# Substitutions in an antibody Fv modelled against a HigA antidote protein

The target was a bacterial addiction module antidote protein of the HigA family.

Target sequence: MAKLLKNPHPGEILQEEFLEPLGLSQNALAQAIGVPANRINEIIRGRRGITADTDLRLARFFALSEGYWLRLQNVYDMMEARREVGKAIGKIKPFSASGSAADPPSAPAGRRLYA

Starting Fv, numbered sequentially along each chain: VH: EVQLQQSGAELVKPGASVKLSCTASGFILMKRPLHWVKQRPEQGLEWIGRILIVTGEIKYDPKFQGKATITADTSSNTAYLQLSSLTSEDTAVYYCARIIKSNYWGQGTTLTVSS VL: DIVLTQSQKFMSTSVGDRVSVTCKASQNIGNRLAWYQQKPGQSPKALIYSATNRYSGVPDRFTGSGSGTDFTLTISNVQSEDLAEYFCQQKSPNGITFGGGTKLEIK

Computed backbone of the complex, before any changes:
């Protein structure tokens, strides 16, 4: 049976790519960005997702673009969801749009937004 | 198995541009920072920069600002390094690398700039 | 920028010996130092992170020590396959720099 790729939680990225290389503790980070230490701990352990509030604080502190952590969270959530419900999603029939000129041709194949 | 596969050797003329590629297998390229490193025998290893692929945010070493352009294509799990206005000083081996607990480097791409 | 200096460019040793490769940082970097091995014709391979921690699969004979500005990679019971160049590396918010390298030759 083929082994699934590891899906690292954003907390793993925060710990391994930021805290460890920079010699920062979870407590020091929490203090620096003004959040409870338990929030950082739960994120690192993969028990808490990263919200917009936390993203803005981390982006400011690490001098990153806003939304970096939210995008990592989104990619994580989408991959977990596909693994859990992928079979059920495959049974959903795409909405059939007639060949009307309502949407531009550059829309992604197989999906169109409601006009 | 985690692997970074780089494009083949390049022979180019001074003043030209070149685009080198680095394709990941066994992991999701966009989730972790990807680094580019230059190696010359006399100058050793020089960090060029890194990309945070989920945002496209890049940090360059000042020596490479204006010389190097790092990009990525998430659909192909591939990162790129473009070098412009090539001179003999750009003759080197170029590596892409992931810096985490299980450190991975591509096999390197040899670039030769010669008339 | 943080400069890493490896004062010895070449070292020569024999199988079974103990050797130490040194690295000096231009400013205090705490424990933010890694060690890399590059065998001839190969890509660099990480050995040590955070000054003292071995990466998975790295033999026990490789030991990192030091903090602040003075760091050492010690190879005990040197093996023939340890023929390589060894680099120190630091990562900071401003970027990554490498030491100039130390080539270890096995007699």
């Amino acid at each position: 049976m083929a082994k699934l790729l590891k899906n690292p939680h954003p907390g793993e990225i925060l710990q391994e790519e930021f805290l460890e290389p920079l010699g920062l503790s979870q407590n020091a980070l929490a203090q620096a960005i003004g959040v409870p230490a338990n929030r950082i701990n739960e994120i690192i352990r993969g028990r808490r997702g990263i919200t917009a509030d936390t993203d803005l604080r981390l982006a400011r502190f690490f001098a990153l673009s806003e939304g970096y952590w939210l995008r990592l969270q989104n990619v994580y959530d989408m991959m977990e969801a596909r693994r859990e419900v992928g079979k059920a999603i495959g049974k959903i029939k795409p909405f059939s749009a007639s060949g009307s000129a309502a949407d531009p041709p550059s829309a992604p194949a197989g999906r169109r937004l409601y006009a | 198995e985690v692997q970074l596969q780089q494009s083949g050797a390049e022979l180019v003329k001074p003043g030209a541009s070149v685009k080198l590629s680095c394709t990941a297998s066994g992991f999701i390229l966009m989730k972790r920072p990807l680094h580019w490193v230059k190696q010359r025998p006399e100058q050793g290893l020089e960090w060029i920069g890194r990309i945070l692929i989920v945002t496209g945010e890049i940090k360059y070493d000042p020596k490479f600002q204006g010389k190097a352009t790092i990009t990525a294509d998430t659909s192909s799990n591939t990162a790129y390094l473009q070098l412009s206005s090539l001179t003999s000083e750009d003759t080197a081996v170029y590596y892409c690398a992931r810096i985490i607990k299980s450190n991975y480097w591509g096999q390197g791409t040899t670039l030769t700039v010669s008339s | 920028d943080i400069v890493l200096t490896q004062s010895q460019k070449f070292m020569s040793t024999s199988v079974g010996d103990r050797v130490s490769v040194t690295c000096k940082a231009s400013q205090n970097i705490g424990n933010r130092l890694a060690w890399y091995q590059q065998k001839p014709g190969q890509s660099p391979k990480a050995l040590i992170y955070s000054a003292t921690n071995r990466y998975s699969g790295v033999p026990d004979r490789f030991t990192g020590s030091g903090s602040g500005t003075d760091f050492t990679l010690t190879i005990s019971n040197v093996q023939s396959e340890d023929l390589a160049e060894y680099f120190c590396q630091q990562k900071s918010p401003n970027g990554i720099t490498f030491g100039g390298g130390t080539k270890l030759e096995i007699k």

All structures and effects on binding described here were predicted by computer, and none was measured.

## VH R50->Q/E57->G/I100->F

The mutant VH R50->Q/E57->G/I100->F was far less likely to bind than the starting design, by the model. In the starting complex, VH E57 of CDR-H2 hydrogen-bonded to the side chain and backbone of target S65, whereas VH R50 and VH I100 only grazed target L64 and E17, respectively. Glycine cannot make those side-chain bonds, which may have contributed, but the mutant could not be placed reliably and no single substitution could be blamed.

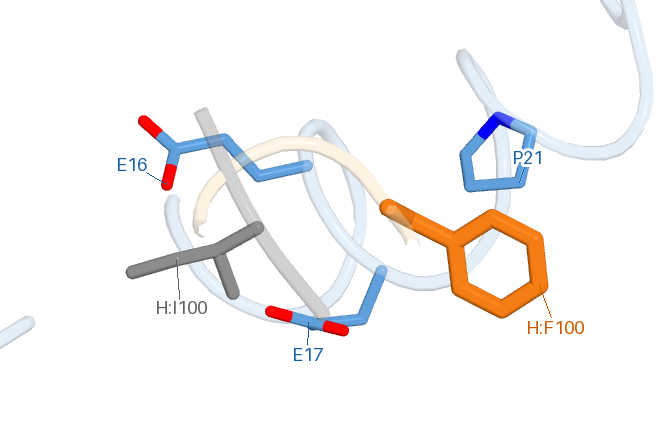
VH I100->F beside target E16, E17 and P21, with the old side chain in gray, the new one in orange and target residues in blue. Each close-up shows one of several predicted models, with close polar atoms joined by dashes; the discussion ignores those that don't recur across predictions.

## VH R32->Y

The calculation favored VH R32->Y, in CDR-H1, over the starting design. The arginine had formed salt bridges with target E12, E16 and E17 and rested against I13. Tyrosine gave up the salt bridges and lay against target P8 and I13, while the neighboring VH K31 lost its hydrogen bond to the P8 backbone. Despite the nearby acids, this spot appeared to suit a ring covering nonpolar surface better than a charge, perhaps because exposed salt bridges compete with water. This mutant became the best design so far.

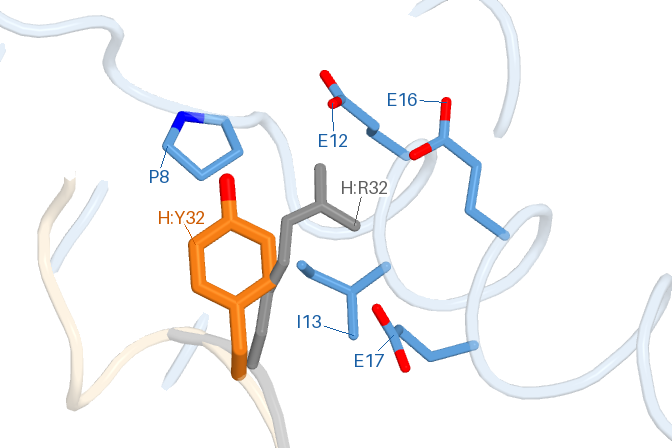
VH R32->Y with target P8, E12, I13, E16 and E17.

## VH K31->R/T55->V/VL P93->S

Combining VH K31->R/T55->V with VL P93->S made the Fv more likely to bind, by the model. Like the lysine, VH R31 hydrogen-bonded to target N7 and lay against P8 and V75, but its guanidinium group, richer in donors, also allowed bonds to the backbones of P8 and V75. VH V55 in CDR-H2 kept the threonine's contact with target Y68 and reached R71 as well. VL position 93 had no persistent contact as either residue.

Elsewhere, VH Y32 and VH P33 gained contacts with target E17 and F18, respectively, and VH R98 formed a salt bridge with E17, although VH M30 left target V75. This comparison alone could not divide the credit, and all three substitutions were carried forward.

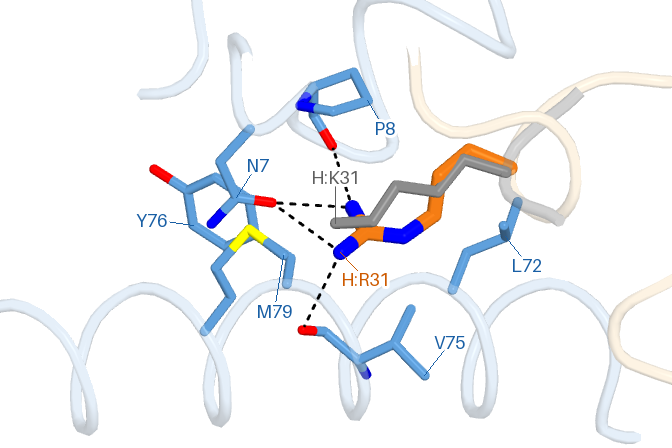
VH K31->R with target N7, P8, L72, V75, Y76 and M79.

## VH E57->V/I99->V/VL R32->Y

VH E57->V/I99->V/VL R32->Y was strongly disfavored by the calculation relative to the best design so far. VH E57 had touched target L64 and hydrogen-bonded to S65, VH I99 had been marginal to target P21, and VL R32 in CDR-L1 had rested on target L22. No dependable complex emerged for the mutant. Valine offers no side-chain acceptor for S65, a plausible cost that could not be separated from the other changes.

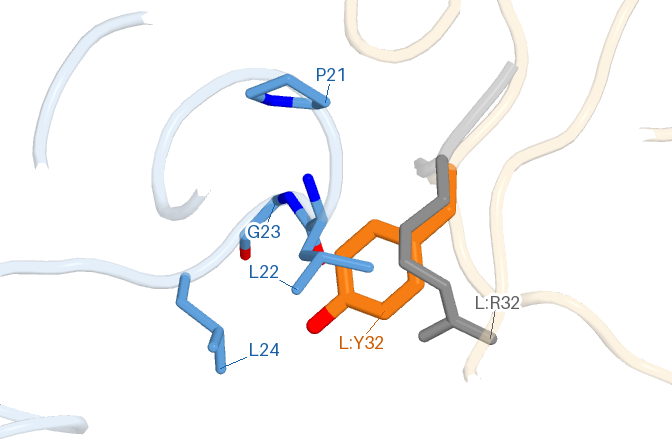
VL R32->Y, laid onto the earlier design's pose, with target P21, L22, G23 and L24.

## VH Y32->F/L52->N/VL S50->T

By the model, VH Y32->F/L52->N/VL S50->T was much less likely to bind, and it was discarded. VH Y32 had covered target P8, I13 and E17, and VH L52 in CDR-H2 had met target L64 and Y68, while VL S50 only brushed target E20. The mutant's placement was too uncertain to assign new contacts. A polar asparagine would be expected to suit the L64 and Y68 surface poorly, though the missing tyrosine hydroxyl might also have mattered.

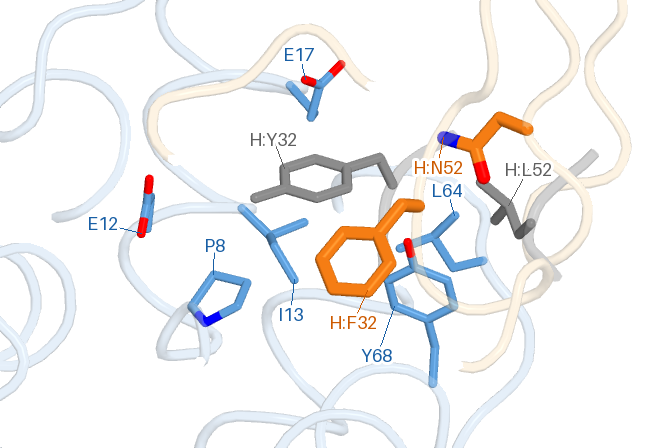
VH Y32->F and VH L52->N with target P8, E12, I13, E17, L64 and Y68.

## VH I28->T/Y32->N/G56->D

The calculation also weighed heavily against VH I28->T/Y32->N/G56->D, which was not kept. VH I28 in CDR-H1 had lain against target L5 and M79, and VH Y32 against P8, I13 and E17, whereas VH G56 had no lasting contact. The model found no trustworthy arrangement for the mutant. Putting smaller polar side chains at both CDR-H1 positions probably removed useful nonpolar surface, although an effect of the added aspartate could not be excluded.

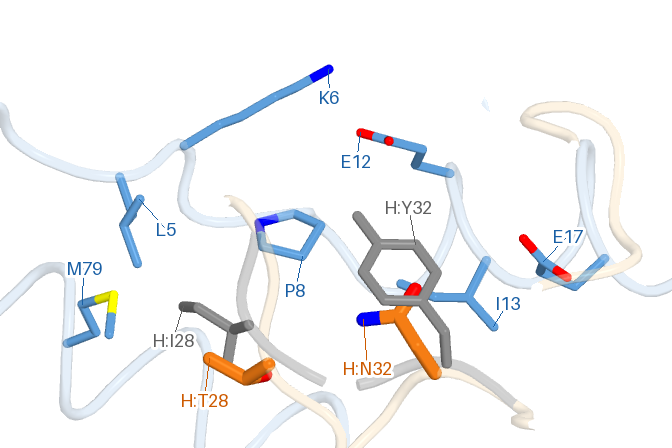
VH Y32->N and VH I28->T, laid onto the earlier design's pose, with target L5, K6, P8, E12, I13, E17 and M79.

## VL S92->I

VL S92->I, in CDR-L3, left the predicted likelihood of binding essentially unchanged. Serine and isoleucine alike only skimmed target L22, so the larger hydrophobic side chain apparently found little to bury. The serine was retained.

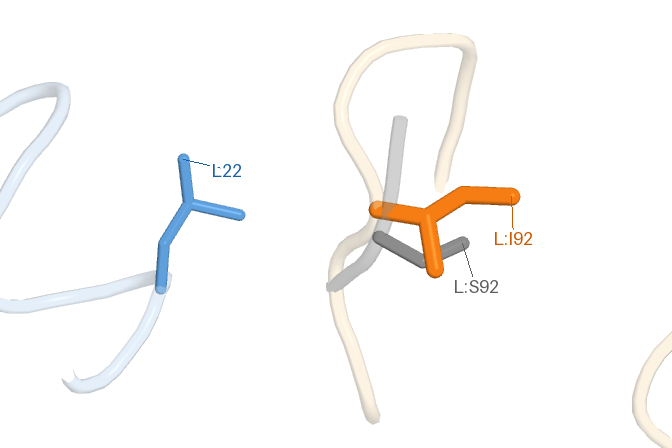
VL S92->I with target L22.

## VH R31->K

The reversion VH R31->K was disfavored by the calculation. Lysine preserved the hydrogen bond to target N7 and the contacts with P8 and V75, but lost the bonds to their backbones, and a regained contact between VH M30 and target V75 did not compensate. This single change isolated a benefit of the arginine, which was kept. Since both residues are positive, the advantage probably lay in the guanidinium group's ability to bridge separate carbonyls.

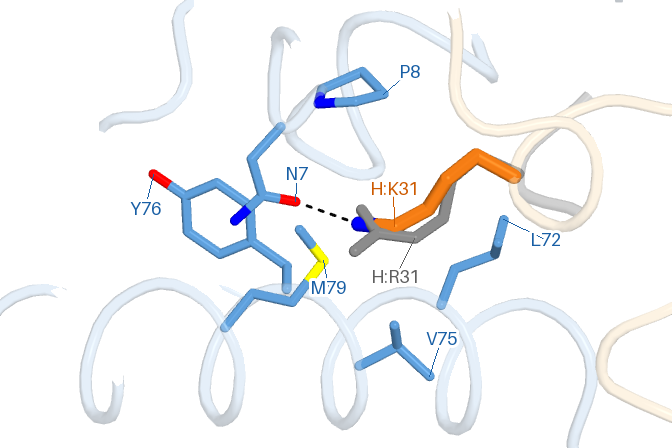
VH R31->K with target N7, P8, L72, V75, Y76 and M79.

## VH L52->I/K101->N/VL N31->D

The mutant VH L52->I/K101->N/VL N31->D was far less likely to bind, by the model, and was set aside. VH I52 still met target Y68 but no longer L64. VH position 101 in CDR-H3 traded a faint contact with target E16 for one with P21, and VL position 31 stayed at the fringe of target G23.

Losses extended to unchanged residues: VH P33 left target F18, VH E57 left L64, and VL K91 lost its hydrogen bond to the E17 backbone. The Fv may have been seated differently, and removing a positive charge while adding a negative one may have suited this acidic region poorly.

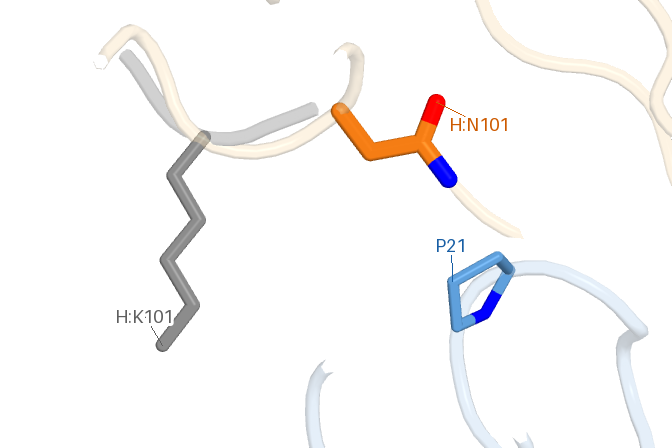
VH K101->N with target P21, the old binder laid onto the new pose.

## VH G56->S/VL S50->L/K91->R

VH G56->S/VL S50->L/K91->R was favored by the calculation. VL L50 in CDR-L2 settled against target G23, where the serine had merely approached E20; a glycine leaves backbone exposed for a larger side chain to cover. VL R91 in CDR-L3 maintained the lysine's hydrogen bond to the backbone of target E17, and VH position 56 still made no regular contact. VH K101 also came to rest against target E20. The individual contributions were unresolved, and all three substitutions entered the best design so far.

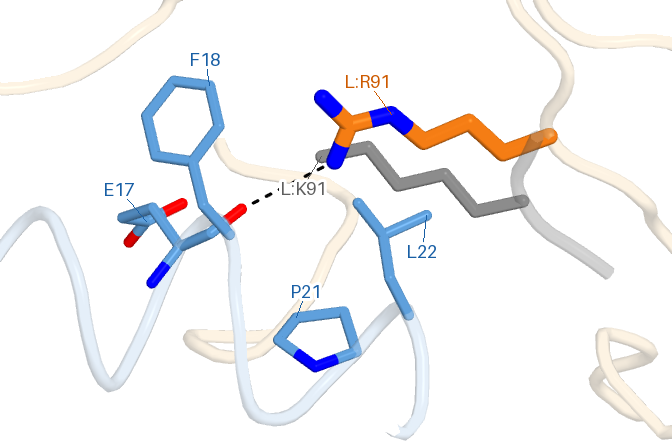
VL K91->R with target E17, F18, P21 and L22.

## VH V54->L/K101->T/VL L50->S

The model rated VH V54->L/K101->T/VL L50->S less likely to bind than that design. VH V54 in CDR-H2 had fitted against target Y68, R71 and L72. Leucine kept the latter two, reached V75 and made a backbone hydrogen bond to R71, but left Y68. VH T101 only grazed target E16, forfeiting the lysine's contacts with E16 and E20 and its salt bridge to E20. VL S50 exchanged the G23 contact for a hydrogen bond to the target E20 backbone.

Although VH R31 and VH I100 gained contacts with target L72 and E16, respectively, the losses apparently counted for more, and the mutant was dropped.

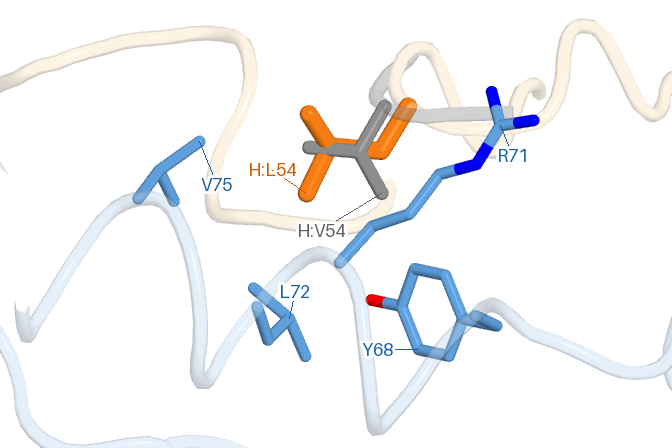
VH V54->L with target Y68, R71, L72 and V75.

## VH E57->S/VL R32->N/R91->K

VH E57->S/VL R32->N/R91->K was disfavored and was not carried forward. VH S57 lost the glutamate's hydrogen bonds to target S65 and its contact with L64. VL N32 only skirted target P21 and L22, where arginine had rested on L22, and VL K91 no longer bonded to the target E17 backbone. VH P33 also left target F18, while VH R31 gained L72. Each replacement was shorter, suggesting a shared loss of reach, although lysine at VL position 91 had made the E17 bond in earlier designs.

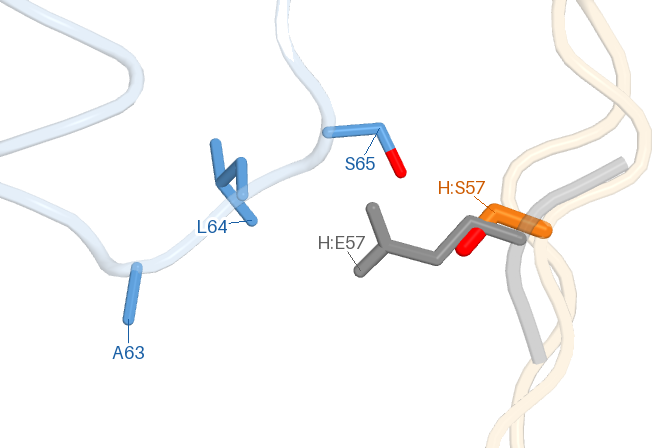
VH E57->S with target A63, L64 and S65.

## VH R31->S

With VH R31->S, the Fv was less likely to bind, by the model. Serine touched target P8 but lost the V75 contact and the hydrogen bonds to N7 and the P8 and V75 backbones. Together with the lysine result, this suggested that the position needed both length and a branched array of donors, and arginine again stayed.

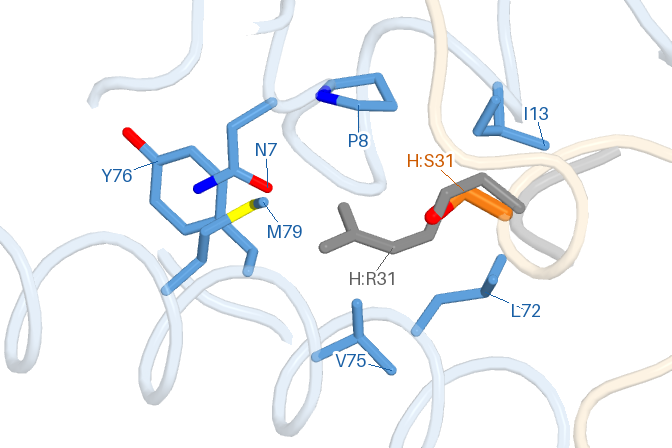
VH R31->S with target N7, P8, I13, L72, V75, Y76 and M79.

## VH P33->I/L52->V/VL R91->K

The calculation disfavored VH P33->I/L52->V/VL R91->K, leaving the best design so far in place. VH P33 had sat against target E17 and F18, whereas isoleucine hardly reached F18. VH V52 kept its contact with target Y68, but VL K91 made no consistent contact. In addition, VH Y32 left target P8, and VH E57 lost L64 and its bond to the S65 backbone, though VH R31 gained L72. The proline may have helped hold CDR-H1 in shape, but it was not tested alone.

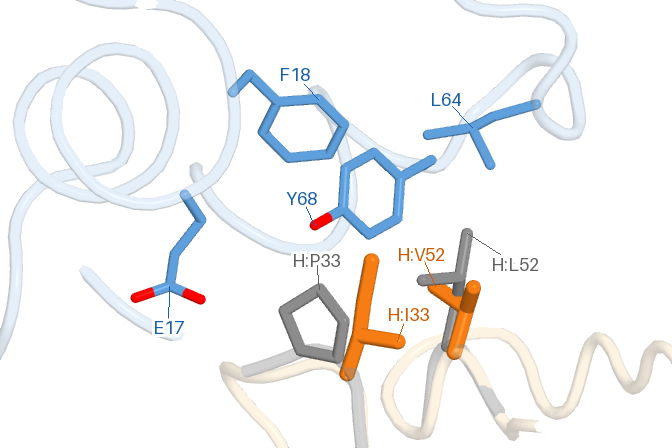
VH P33->I and VH L52->V with target E17, F18, L64 and Y68.

## VH L52->V

On its own, VH L52->V was strongly disfavored by the calculation and was rejected. Valine still touched target Y68, but VH V54 shifted from Y68 toward V75, and VH P33 lost target F18. Leucine may therefore have positioned its neighbors in a way that a shorter, β-branched residue could not, consistent with the loss of F18 in the mutant carrying VH I52. The contacts did not explain why this substitution cost more alone than in the preceding combination.

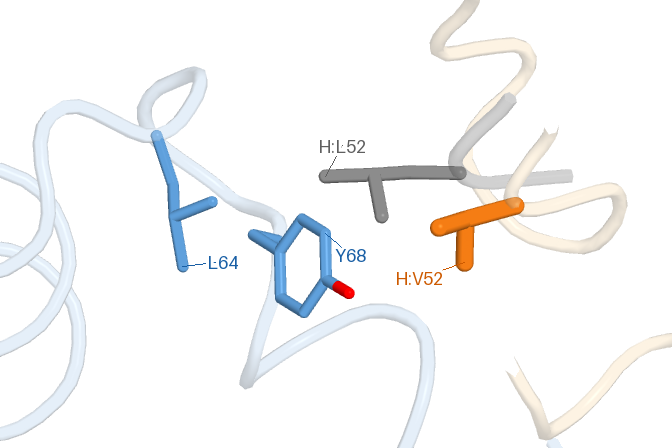
VH L52->V with target L64 and Y68.

## The final design

The best design overall carried VH K31->R/R32->Y/T55->V/G56->S and VL S50->L/K91->R/P93->S. By the model, it was far more likely to bind than the starting Fv, and its interface was predicted with confidence.

Final sequence: VH: EVQLQQSGAELVKPGASVKLSCTASGFILMRYPLHWVKQRPEQGLEWIGRILIVVSEIKYDPKFQGKATITADTSSNTAYLQLSSLTSEDTAVYYCARIIKSNYWGQGTTLTVSS VL: DIVLTQSQKFMSTSVGDRVSVTCKASQNIGNRLAWYQQKPGQSPKALIYLATNRYSGVPDRFTGSGSGTDFTLTISNVQSEDLAEYFCQQRSSNGITFGGGTKLEIK

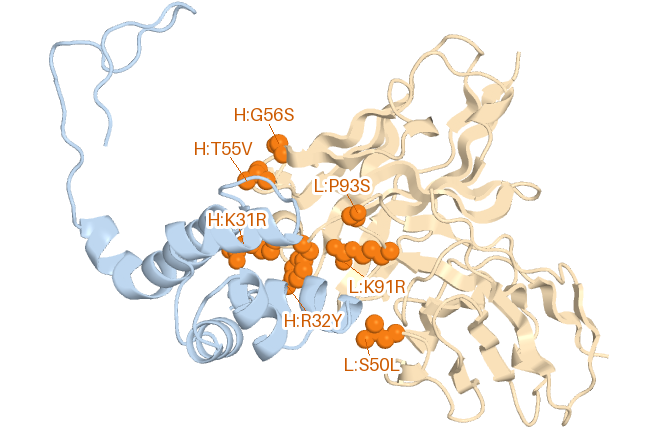
The whole final complex, with the target in pale blue, the binder in pale orange and side chains that differ from the start as orange spheres.

## What the predictions favored against this target

The clearest preferences, each supported by single substitutions, lay in CDR-H1 and CDR-H2. The predictions favored arginine at VH 31 to link target N7 with the P8 and V75 backbones, tyrosine at VH 32 to cover target P8 and I13, and leucine at VH 52 against target Y68.

Other preferences were inferred from combined mutants and modelled contacts. Nonpolar VH I28, M30, P33, V54 and V55 covered target L5, M79, V75, F18, Y68 and L72, and VH E57 supplied an acceptor long enough to reach target S65. Target E17 was met by a salt bridge from VH R98 and hydrogen bonds from VH S102 and VL R91, and target E20 by a salt bridge from VH K101 and a hydrogen bond from VL Y49. VH I100, VL R32 and VL L50 lay along target P21, L22 and G23.

The calculations argued against shortening VH R31 or VH L52, even conservatively, and against choosing arginine over tyrosine at VH 32 for its salt bridges. Less directly, they discouraged replacing VH P33, E57 or K101. Extra hydrophobic bulk at the peripheral VL position 92 brought no predicted benefit.